# Reshaping a nanobody interface against a bacterial heavy-metal transporter

The target is a heavy-metal transporter from Bacilli, or possibly a single domain of it. The site combines strands and nearby loops, where leucine, isoleucine and threonine side chains lie among charged residues.

Target sequence: MMKYLQIVVIDGMNCSRCASKVRNALEAEPTVSVKIVDLARGTVTFDADSKLTLTFLNQLLKNTKYTVTRDISI

Starting nanobody (VHH): EVQLVESGGGLVKPGGSLRLSCAASGFTVSRHVMAWFRQAPGKEREFVSAIATDDWPPYVDSVKGRFTISRDNAKNSLYLQMNSLRAEDTAVYYCAANIYDESTGEGGMYWGQGTLVTVSS

Co-folded model of the target and the binder:
Amino acid sequence: MMKYLQIVVIDGMNCSRCASKVRNALEAEPTVSVKIVDLARGTVTFDADSKLTLTFLNQLLKNTKYTVTRDISI
Amino acid sequence: EVQLVESGGGLVKPGGSLRLSCAASGFTVSRHVMAWFRQAPGKEREFVSAIATDDWPPYVDSVKGRFTISRDNAKNSLYLQMNSLRAEDTAVYYCAANIYDESTGEGGMYWGQGTLVTVSS
Repeated sequence: MMKYLQIVVIDGMNCSRCASKVRNALEAEPTVSVKIVDLARGTVTFDADSKLTLTFLNQLLKNTKYTVTRDISI
Repeated sequence: EVQLVESGGGLVKPGGSLRLSCAASGFTVSRHVMAWFRQAPGKEREFVSAIATDDWPPYVDSVKGRFTISRDNAKNSLYLQMNSLRAEDTAVYYCAANIYDESTGEGGMYWGQGTLVTVSS
């Protein structure tokens, strides 16, 4: 299955432990593999088995303070 | 047919520089996320950097300040400028393109064959 790479902007990543929390929340979807969380830029790079919508990503984050606001890989 | 052909790898001493190139055909580089990955012997393929339509590329921490990803739209090519090279940068470097057709739902990451970078005294 071909992987799809996405780079998304995430609001709320303002702490030293945010990278692991965001990674864990997104990787609750088994096909998601987070490649980097860039705290300085507020972005996350990940791949998955398909392109994931902002709605779906925000559902993964629904019980967190983090919100995906933009997919900059388009 | 999508093709990605990496070049510019070779043997270099620590502290040296190399510029990797990735010539793309079958699609337009400027319209897609392009990325560099690397794979060291016995390790999994690791993300290095990506460039999207925005000008703010992310870098893995181990290469920040030393590597610069860029593209040349006129040559339909992706580059990785690697400075201050270290032994741990030794790897096969792969160019990748994220090509997705929203109308068909088909596509994903396409890979080049890789170019070997060896950093050794």

None of these binders has been made or assayed, so all structures and outcomes are predictions. Numbering is sequential along each chain and follows no antibody scheme. Each trial modifies the template, meaning the best design so far.

## 1. Ala52→Ile/Asn98→Thr

With Ala52→Ile/Asn98→Thr, the modelled interface deteriorates sharply. In the template, Ala52 of CDR2 grazes target Ile7, Ile72 and Ser73, while Asn98 of CDR3 hydrogen-bonds to target Tyr4 and the Leu5 backbone. The variant cannot be placed reliably, and either crowding or lost hydrogen bonds could be responsible.

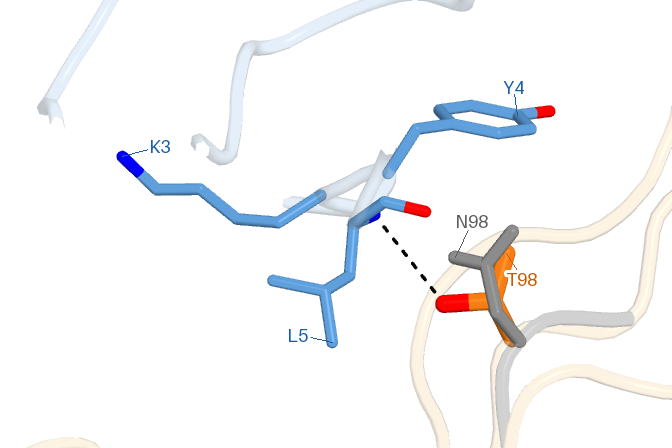
Asn98→Thr, with the old side chain in gray, the new one in orange, and target Lys3, Tyr4 and Leu5 in blue. Only one of the repeated predictions is pictured each time, with dashes for its possible hydrogen bonds; the text goes by what most predictions agree on, which may be fewer bonds.

## 2. Pro57→Thr

The swap Pro57→Thr makes the modelled interface deteriorate. Neither residue at this CDR2 position holds a steady contact, and nearby binder residues actually gain packing against target Ile7 and Ile36. The contacts do not explain the result.

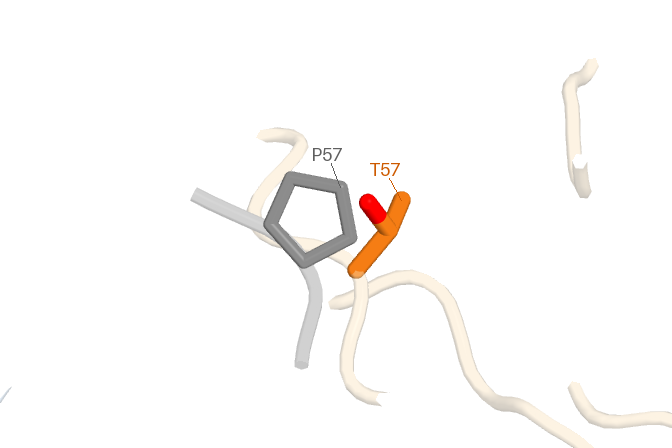
Pro57→Thr, with no target residue near enough to draw.

## 3. Tyr100→Lys

After Tyr100→Lys in CDR3, the modelled interface deteriorates. The tyrosine rests against target Tyr4 and Lys51, whereas lysine finds no lasting partner. Elsewhere, binder Asp54 loses its salt bridge to target Arg70, and binder Met109 leaves target Asp47. A flexible cation is probably a poor substitute for a ring beside the target's own lysine.

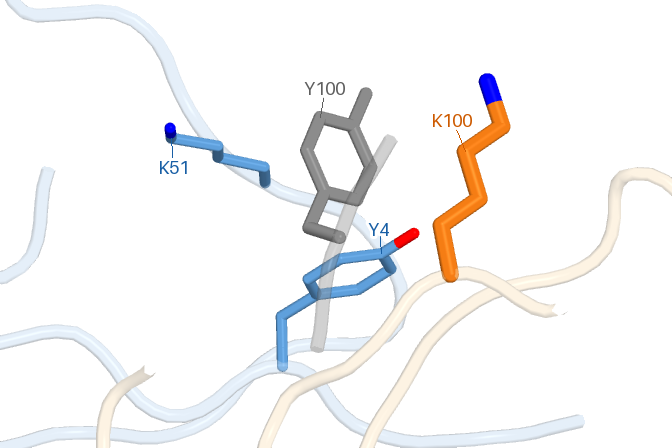
Tyr100→Lys beside target Tyr4 and Lys51.

## 4. Asp54→Val/Gly107→Leu

Under Asp54→Val/Gly107→Leu, the modelled interface deteriorates severely, and no dependable pose emerges. Valine cannot reproduce the salt bridge from CDR2 Asp54 to target Arg70. Leucine adds bulk and restricts the backbone where CDR3 Gly107 only brushes target Met2. Either change might account for the loss.

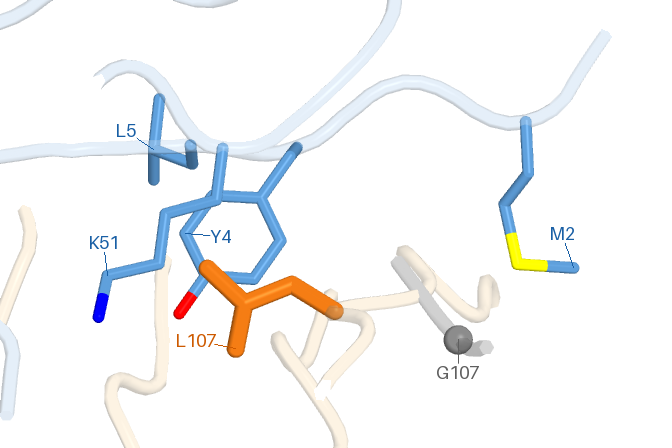
Gly107→Leu, laid onto the earlier design's pose, with target Met2, Tyr4, Leu5 and Lys51.

## 5. Gly107→Ile/Met109→Phe

The CDR3 pair Gly107→Ile/Met109→Phe causes a large deterioration of the modelled interface. Binder Met109 normally shares a backbone hydrogen bond with target Lys3 and lies against Lys3, Leu5 and Asp47. A rigid ring may not fit there, or the loop may need its glycine, but the variant's placement is too uncertain to tell.

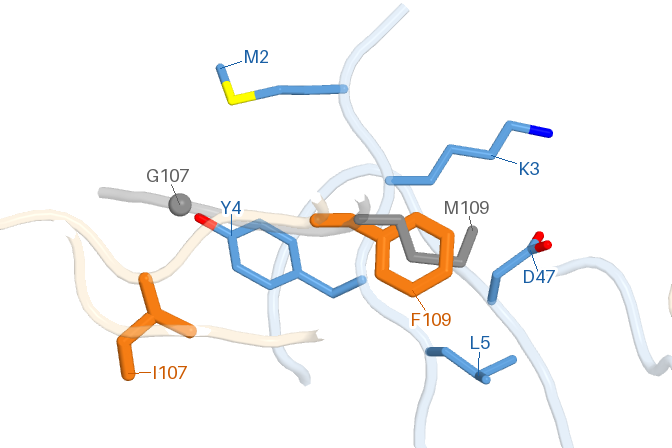
Gly107→Ile/Met109→Phe near target Met2, Lys3, Tyr4, Leu5 and Asp47.

## 6. Ala52→Thr

With Ala52→Thr, the modelled interface improves, and this variant becomes the template. The threonine itself only skims target Ile7 and Ile72. Around it, framework Phe47 gains target Leu5 and CDR2 Trp56 gains target Thr43 and Ile72, although the salt bridge to target Arg70 disappears. A modest increase in size seems to settle the neighbours into better packing.

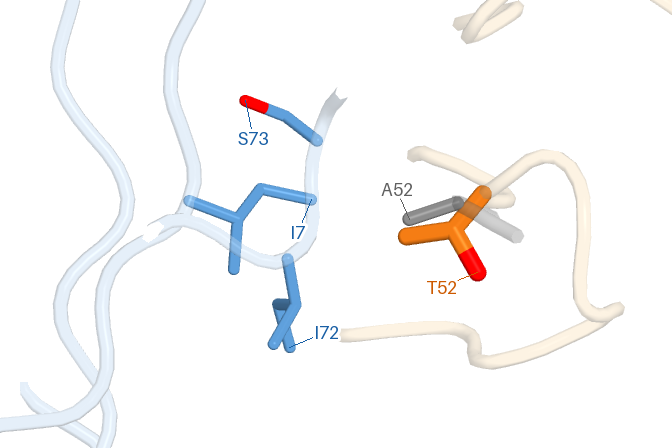
Ala52→Thr facing target Ile7, Ile72 and Ser73.

## 7. Tyr59→Arg/Tyr100→Val

When Tyr59→Arg/Tyr100→Val is introduced, the modelled interface deteriorates greatly, leaving no trustworthy pose. CDR2 Tyr59 hardly meets target Ile36, while binder Tyr100 covers target Tyr4 and Lys51. Harm from losing the latter ring would agree with trial 3, though the new arginine may also contribute.

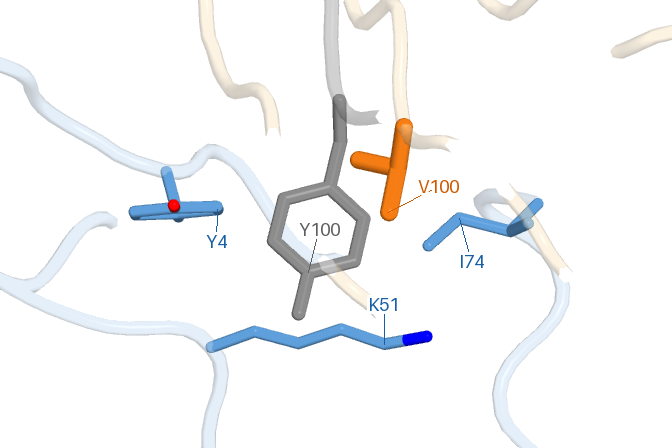
Tyr100→Val with target Tyr4, Lys51 and Ile74.

## 8. Trp56→Phe/Pro58→Val

The CDR2 pair Trp56→Phe/Pro58→Val improves the modelled interface, and both swaps are carried forward. Phenylalanine keeps the tryptophan's contacts with target Arg41, Thr43 and Ile72, so a single ring appears sufficient. Valine retains target Ile7 and adds Ile36. Target Tyr4 meanwhile gains packing from binder Asn98 but loses a hydrogen bond to the backbone of binder Gly107. This trial cannot apportion the benefit between the swaps.

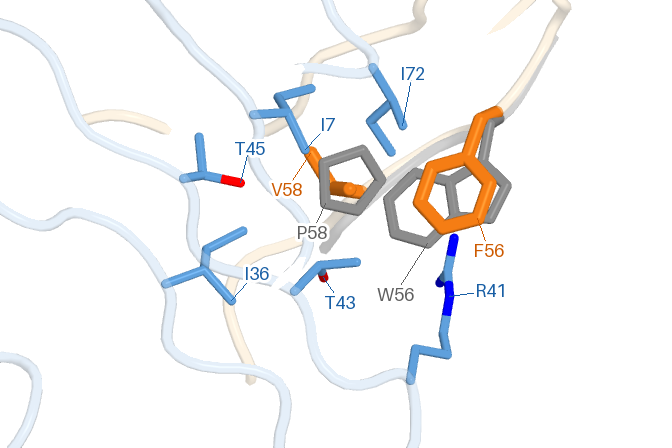
Trp56→Phe/Pro58→Val among target Ile7, Ile36, Arg41, Thr43, Thr45 and Ile72.

## 9. Thr53→Leu/Met109→His

Following Thr53→Leu/Met109→His, the modelled interface deteriorates steeply. Position 53 in CDR2 remains marginal, near target Ile74. Histidine preserves the backbone bond to target Lys3 and the packing on Lys3 and Leu5, losing only Asp47. Its polar ring may suit this spot less than methionine does, but the contacts scarcely explain so large a decline.

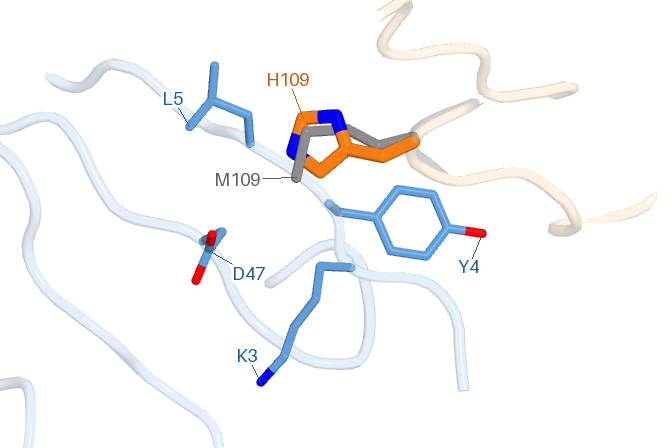
Met109→His beside target Lys3, Tyr4, Leu5 and Asp47.

## 10. Asn98→Ile

The single swap Asn98→Ile leads the modelled interface to deteriorate. Isoleucine still touches target Leu5, but cannot hydrogen-bond to its backbone and no longer packs against Tyr4. Binder Met109 also loses target Leu5 and Asp47, although binder Gly107 regains its bond to target Tyr4. The asparagine amide plausibly holds CDR3 in register.

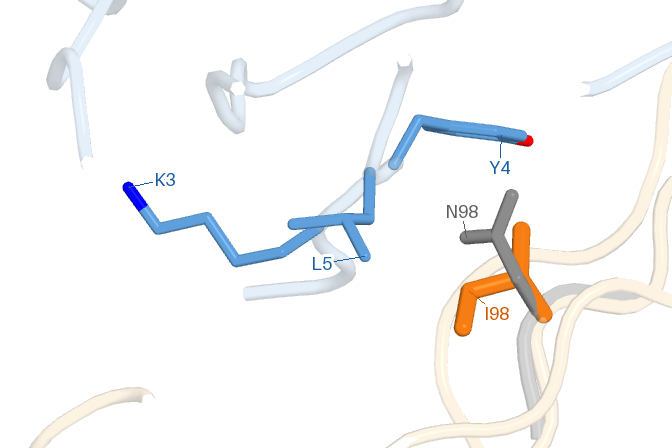
Asn98→Ile next to target Lys3, Tyr4 and Leu5.

## 11. Asn98→Trp/Tyr110→Met

With Asn98→Trp/Tyr110→Met, the modelled interface deteriorates sharply. Tryptophan meets target Tyr4 but gives up Leu5, and methionine fails to keep the contact between CDR3 Tyr110 and target Met2. Binder Met109 loses its backbone bond to target Lys3, and binder Tyr100 leaves target Lys51, suggesting a wider displacement of the loop.

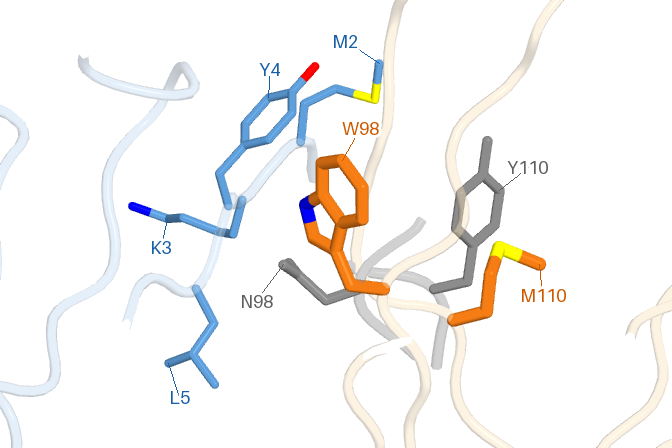
Asn98→Trp/Tyr110→Met with target Met2, Lys3, Tyr4 and Leu5.

## 12. Asn98→Trp/Tyr110→Thr

The combination Asn98→Trp/Tyr110→Thr also makes the modelled interface deteriorate severely. Tryptophan now lies against target Tyr4 and Lys51, threonine has no stable partner, and binder Met109 detaches from target Lys3 and Leu5. The bulky tryptophan is a likely cause in both trials, but both also remove binder Tyr110.

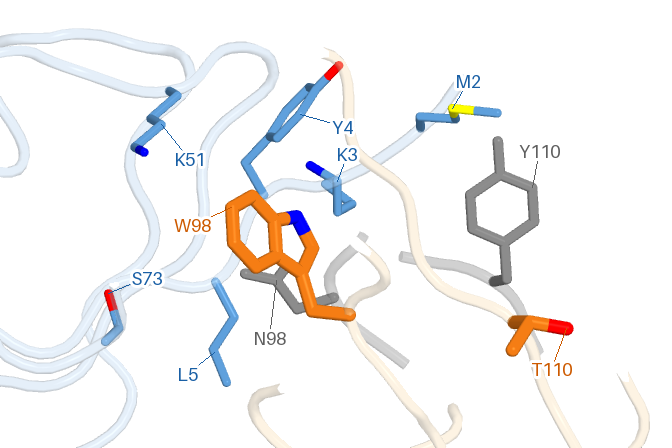
Asn98→Trp/Tyr110→Thr with target Met2, Lys3, Tyr4, Leu5, Lys51 and Ser73.

## 13. Val33→Leu/Pro57→Thr

After Val33→Leu/Pro57→Thr, the modelled interface improves, and the pair enters the template. The longer leucine in CDR1 keeps target Ser73 and reaches the hydrophobic Leu5. Binder position 57 forms a backbone hydrogen bond to target Arg41 with either residue. Since Pro57→Thr alone is unfavorable in trial 2, leucine is the likelier source of the gain, although the template has changed since then.

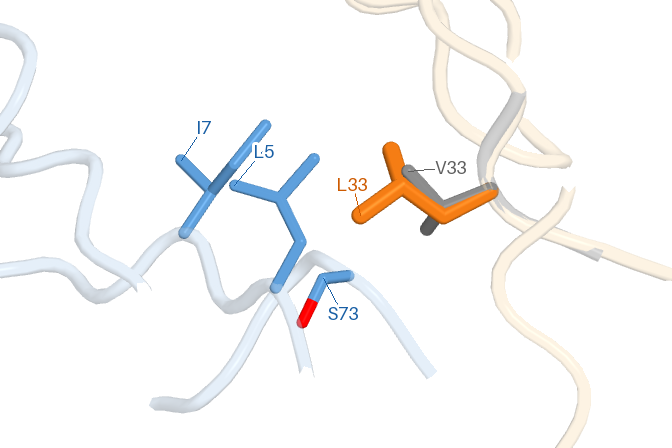
Val33→Leu near target Leu5, Ile7 and Ser73.

## 14. Val58→Pro

The reversion Val58→Pro leaves the modelled interface essentially unchanged, and the template keeps valine. Proline holds target Ile7 but loses Ile36, while binder Phe56 picks up target Ile7. This tolerance hints that phenylalanine matters more than valine in trial 8.

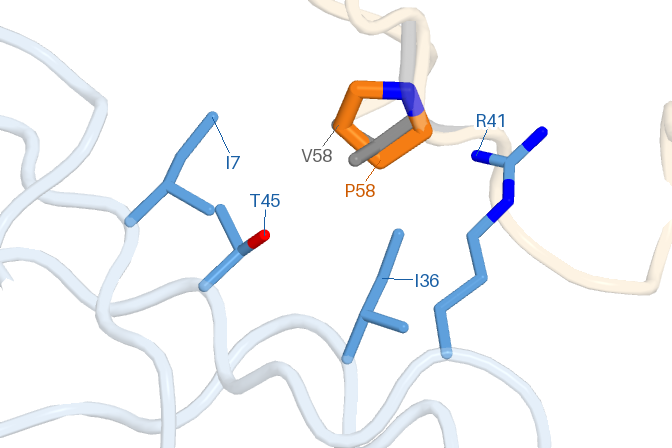
Val58→Pro with target Ile7, Ile36, Arg41 and Thr45.

## 15. Ala50→Trp

Under Ala50→Trp in CDR2, the modelled interface deteriorates greatly. Alanine makes only glancing contact with target Leu5, and the tryptophan variant has no reliable binding position. There is probably too little room for an indole, so a light contact need not signal a cavity to fill.

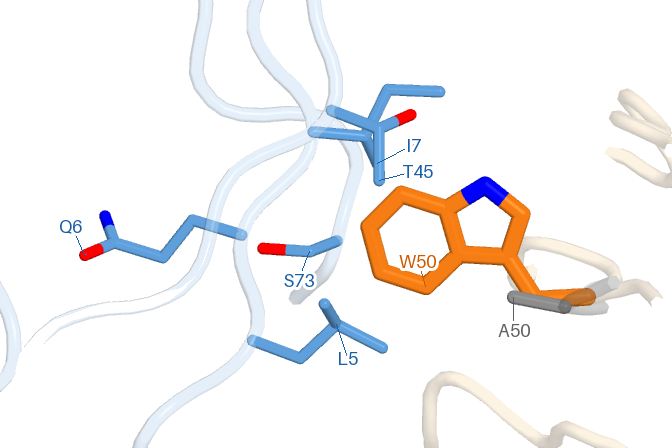
Ala50→Trp facing target Leu5, Gln6, Ile7, Thr45 and Ser73.

## 16. Leu33→Phe/Val58→Tyr

Introducing Leu33→Phe/Val58→Tyr brings a steep deterioration of the modelled interface. In the template, the leucine fits against target Leu5 and Ser73, and the valine against target Ile7 and Ile36. Aromatic rings may overfill one or both places, though the variant yields no credible pose to confirm this.

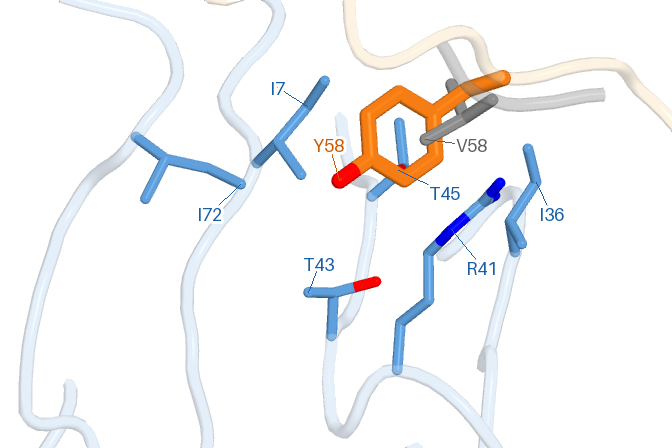
Val58→Tyr among target Ile7, Ile36, Arg41, Thr43, Thr45 and Ile72.

## 17. Phe56→Trp/Gly108→Lys

With Phe56→Trp/Gly108→Lys, the modelled interface deteriorates. Both rings contact target Arg41, Thr43 and Ile72. In CDR3, lysine leans on target Met2, where glycine lightly touches Met2, Lys3 and Tyr4. A preference for the smaller ring would agree with trial 8, but the lost glycine or added charge could equally matter.

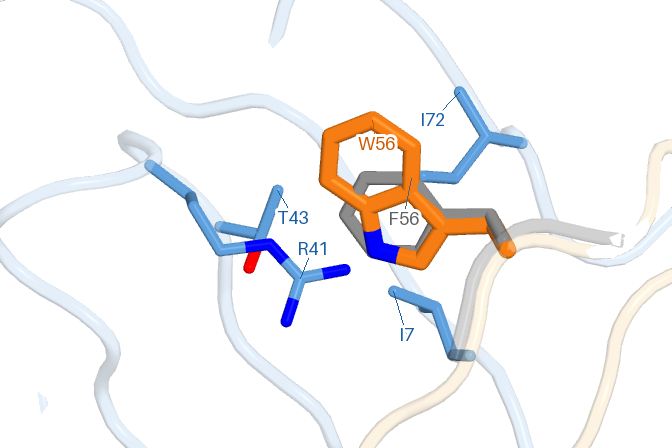
Phe56→Trp beside target Ile7, Arg41, Thr43 and Ile72.

## The resulting design and the target's preferences

The best design comes from trial 13 and carries Val33→Leu/Ala52→Thr/Trp56→Phe/Pro57→Thr/Pro58→Val. Its interface is modelled with confidence and improves greatly on the start.

Final sequence: EVQLVESGGGLVKPGGSLRLSCAASGFTVSRHLMAWFRQAPGKEREFVSAITTDDFTVYVDSVKGRFTISRDNAKNSLYLQMNSLRAEDTAVYYCAANIYDESTGEGGMYWGQGTLVTVSS

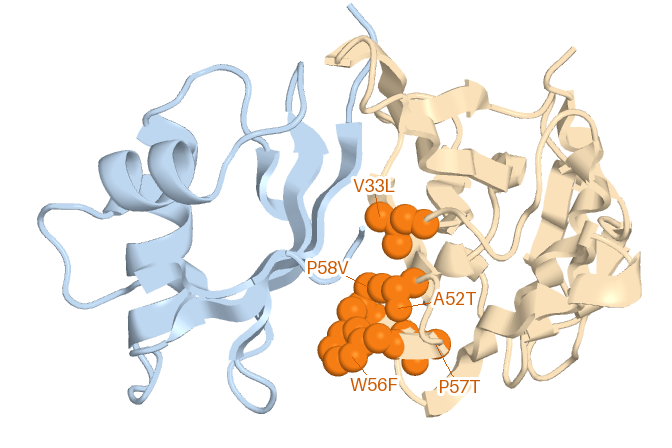
The whole final complex, with the target in pale blue, the binder in pale orange, and side chains that differ from the start as orange spheres.

The predictions favor keeping CDR3 intact. Binder Asn98 supplies a small amide for the backbone of target Leu5, and binder Met109 combines flexible packing with a backbone bond to target Lys3. The rings of binder Tyr100 and Tyr110 cover target Tyr4, Lys51 and Met2.

Across the strands, they favor moderately sized, largely hydrophobic binder residues: leucine at 33 for target Leu5, threonine at 52, phenylalanine at 56 for target Arg41, Thr43 and Ile72, and valine or proline at 58 for target Ile7. Framework Phe47 and Val60, never varied, add packing on target Ile36, while the salt bridge to target Arg70 appears dispensable.

On the binder, the predictions argue against tryptophan at 50, isoleucine at 98 and lysine at 100. Paired swaps suggest, less firmly, avoiding aromatic rings at 33, 58, 98 and 109, and bulky replacements for Gly107 and Gly108.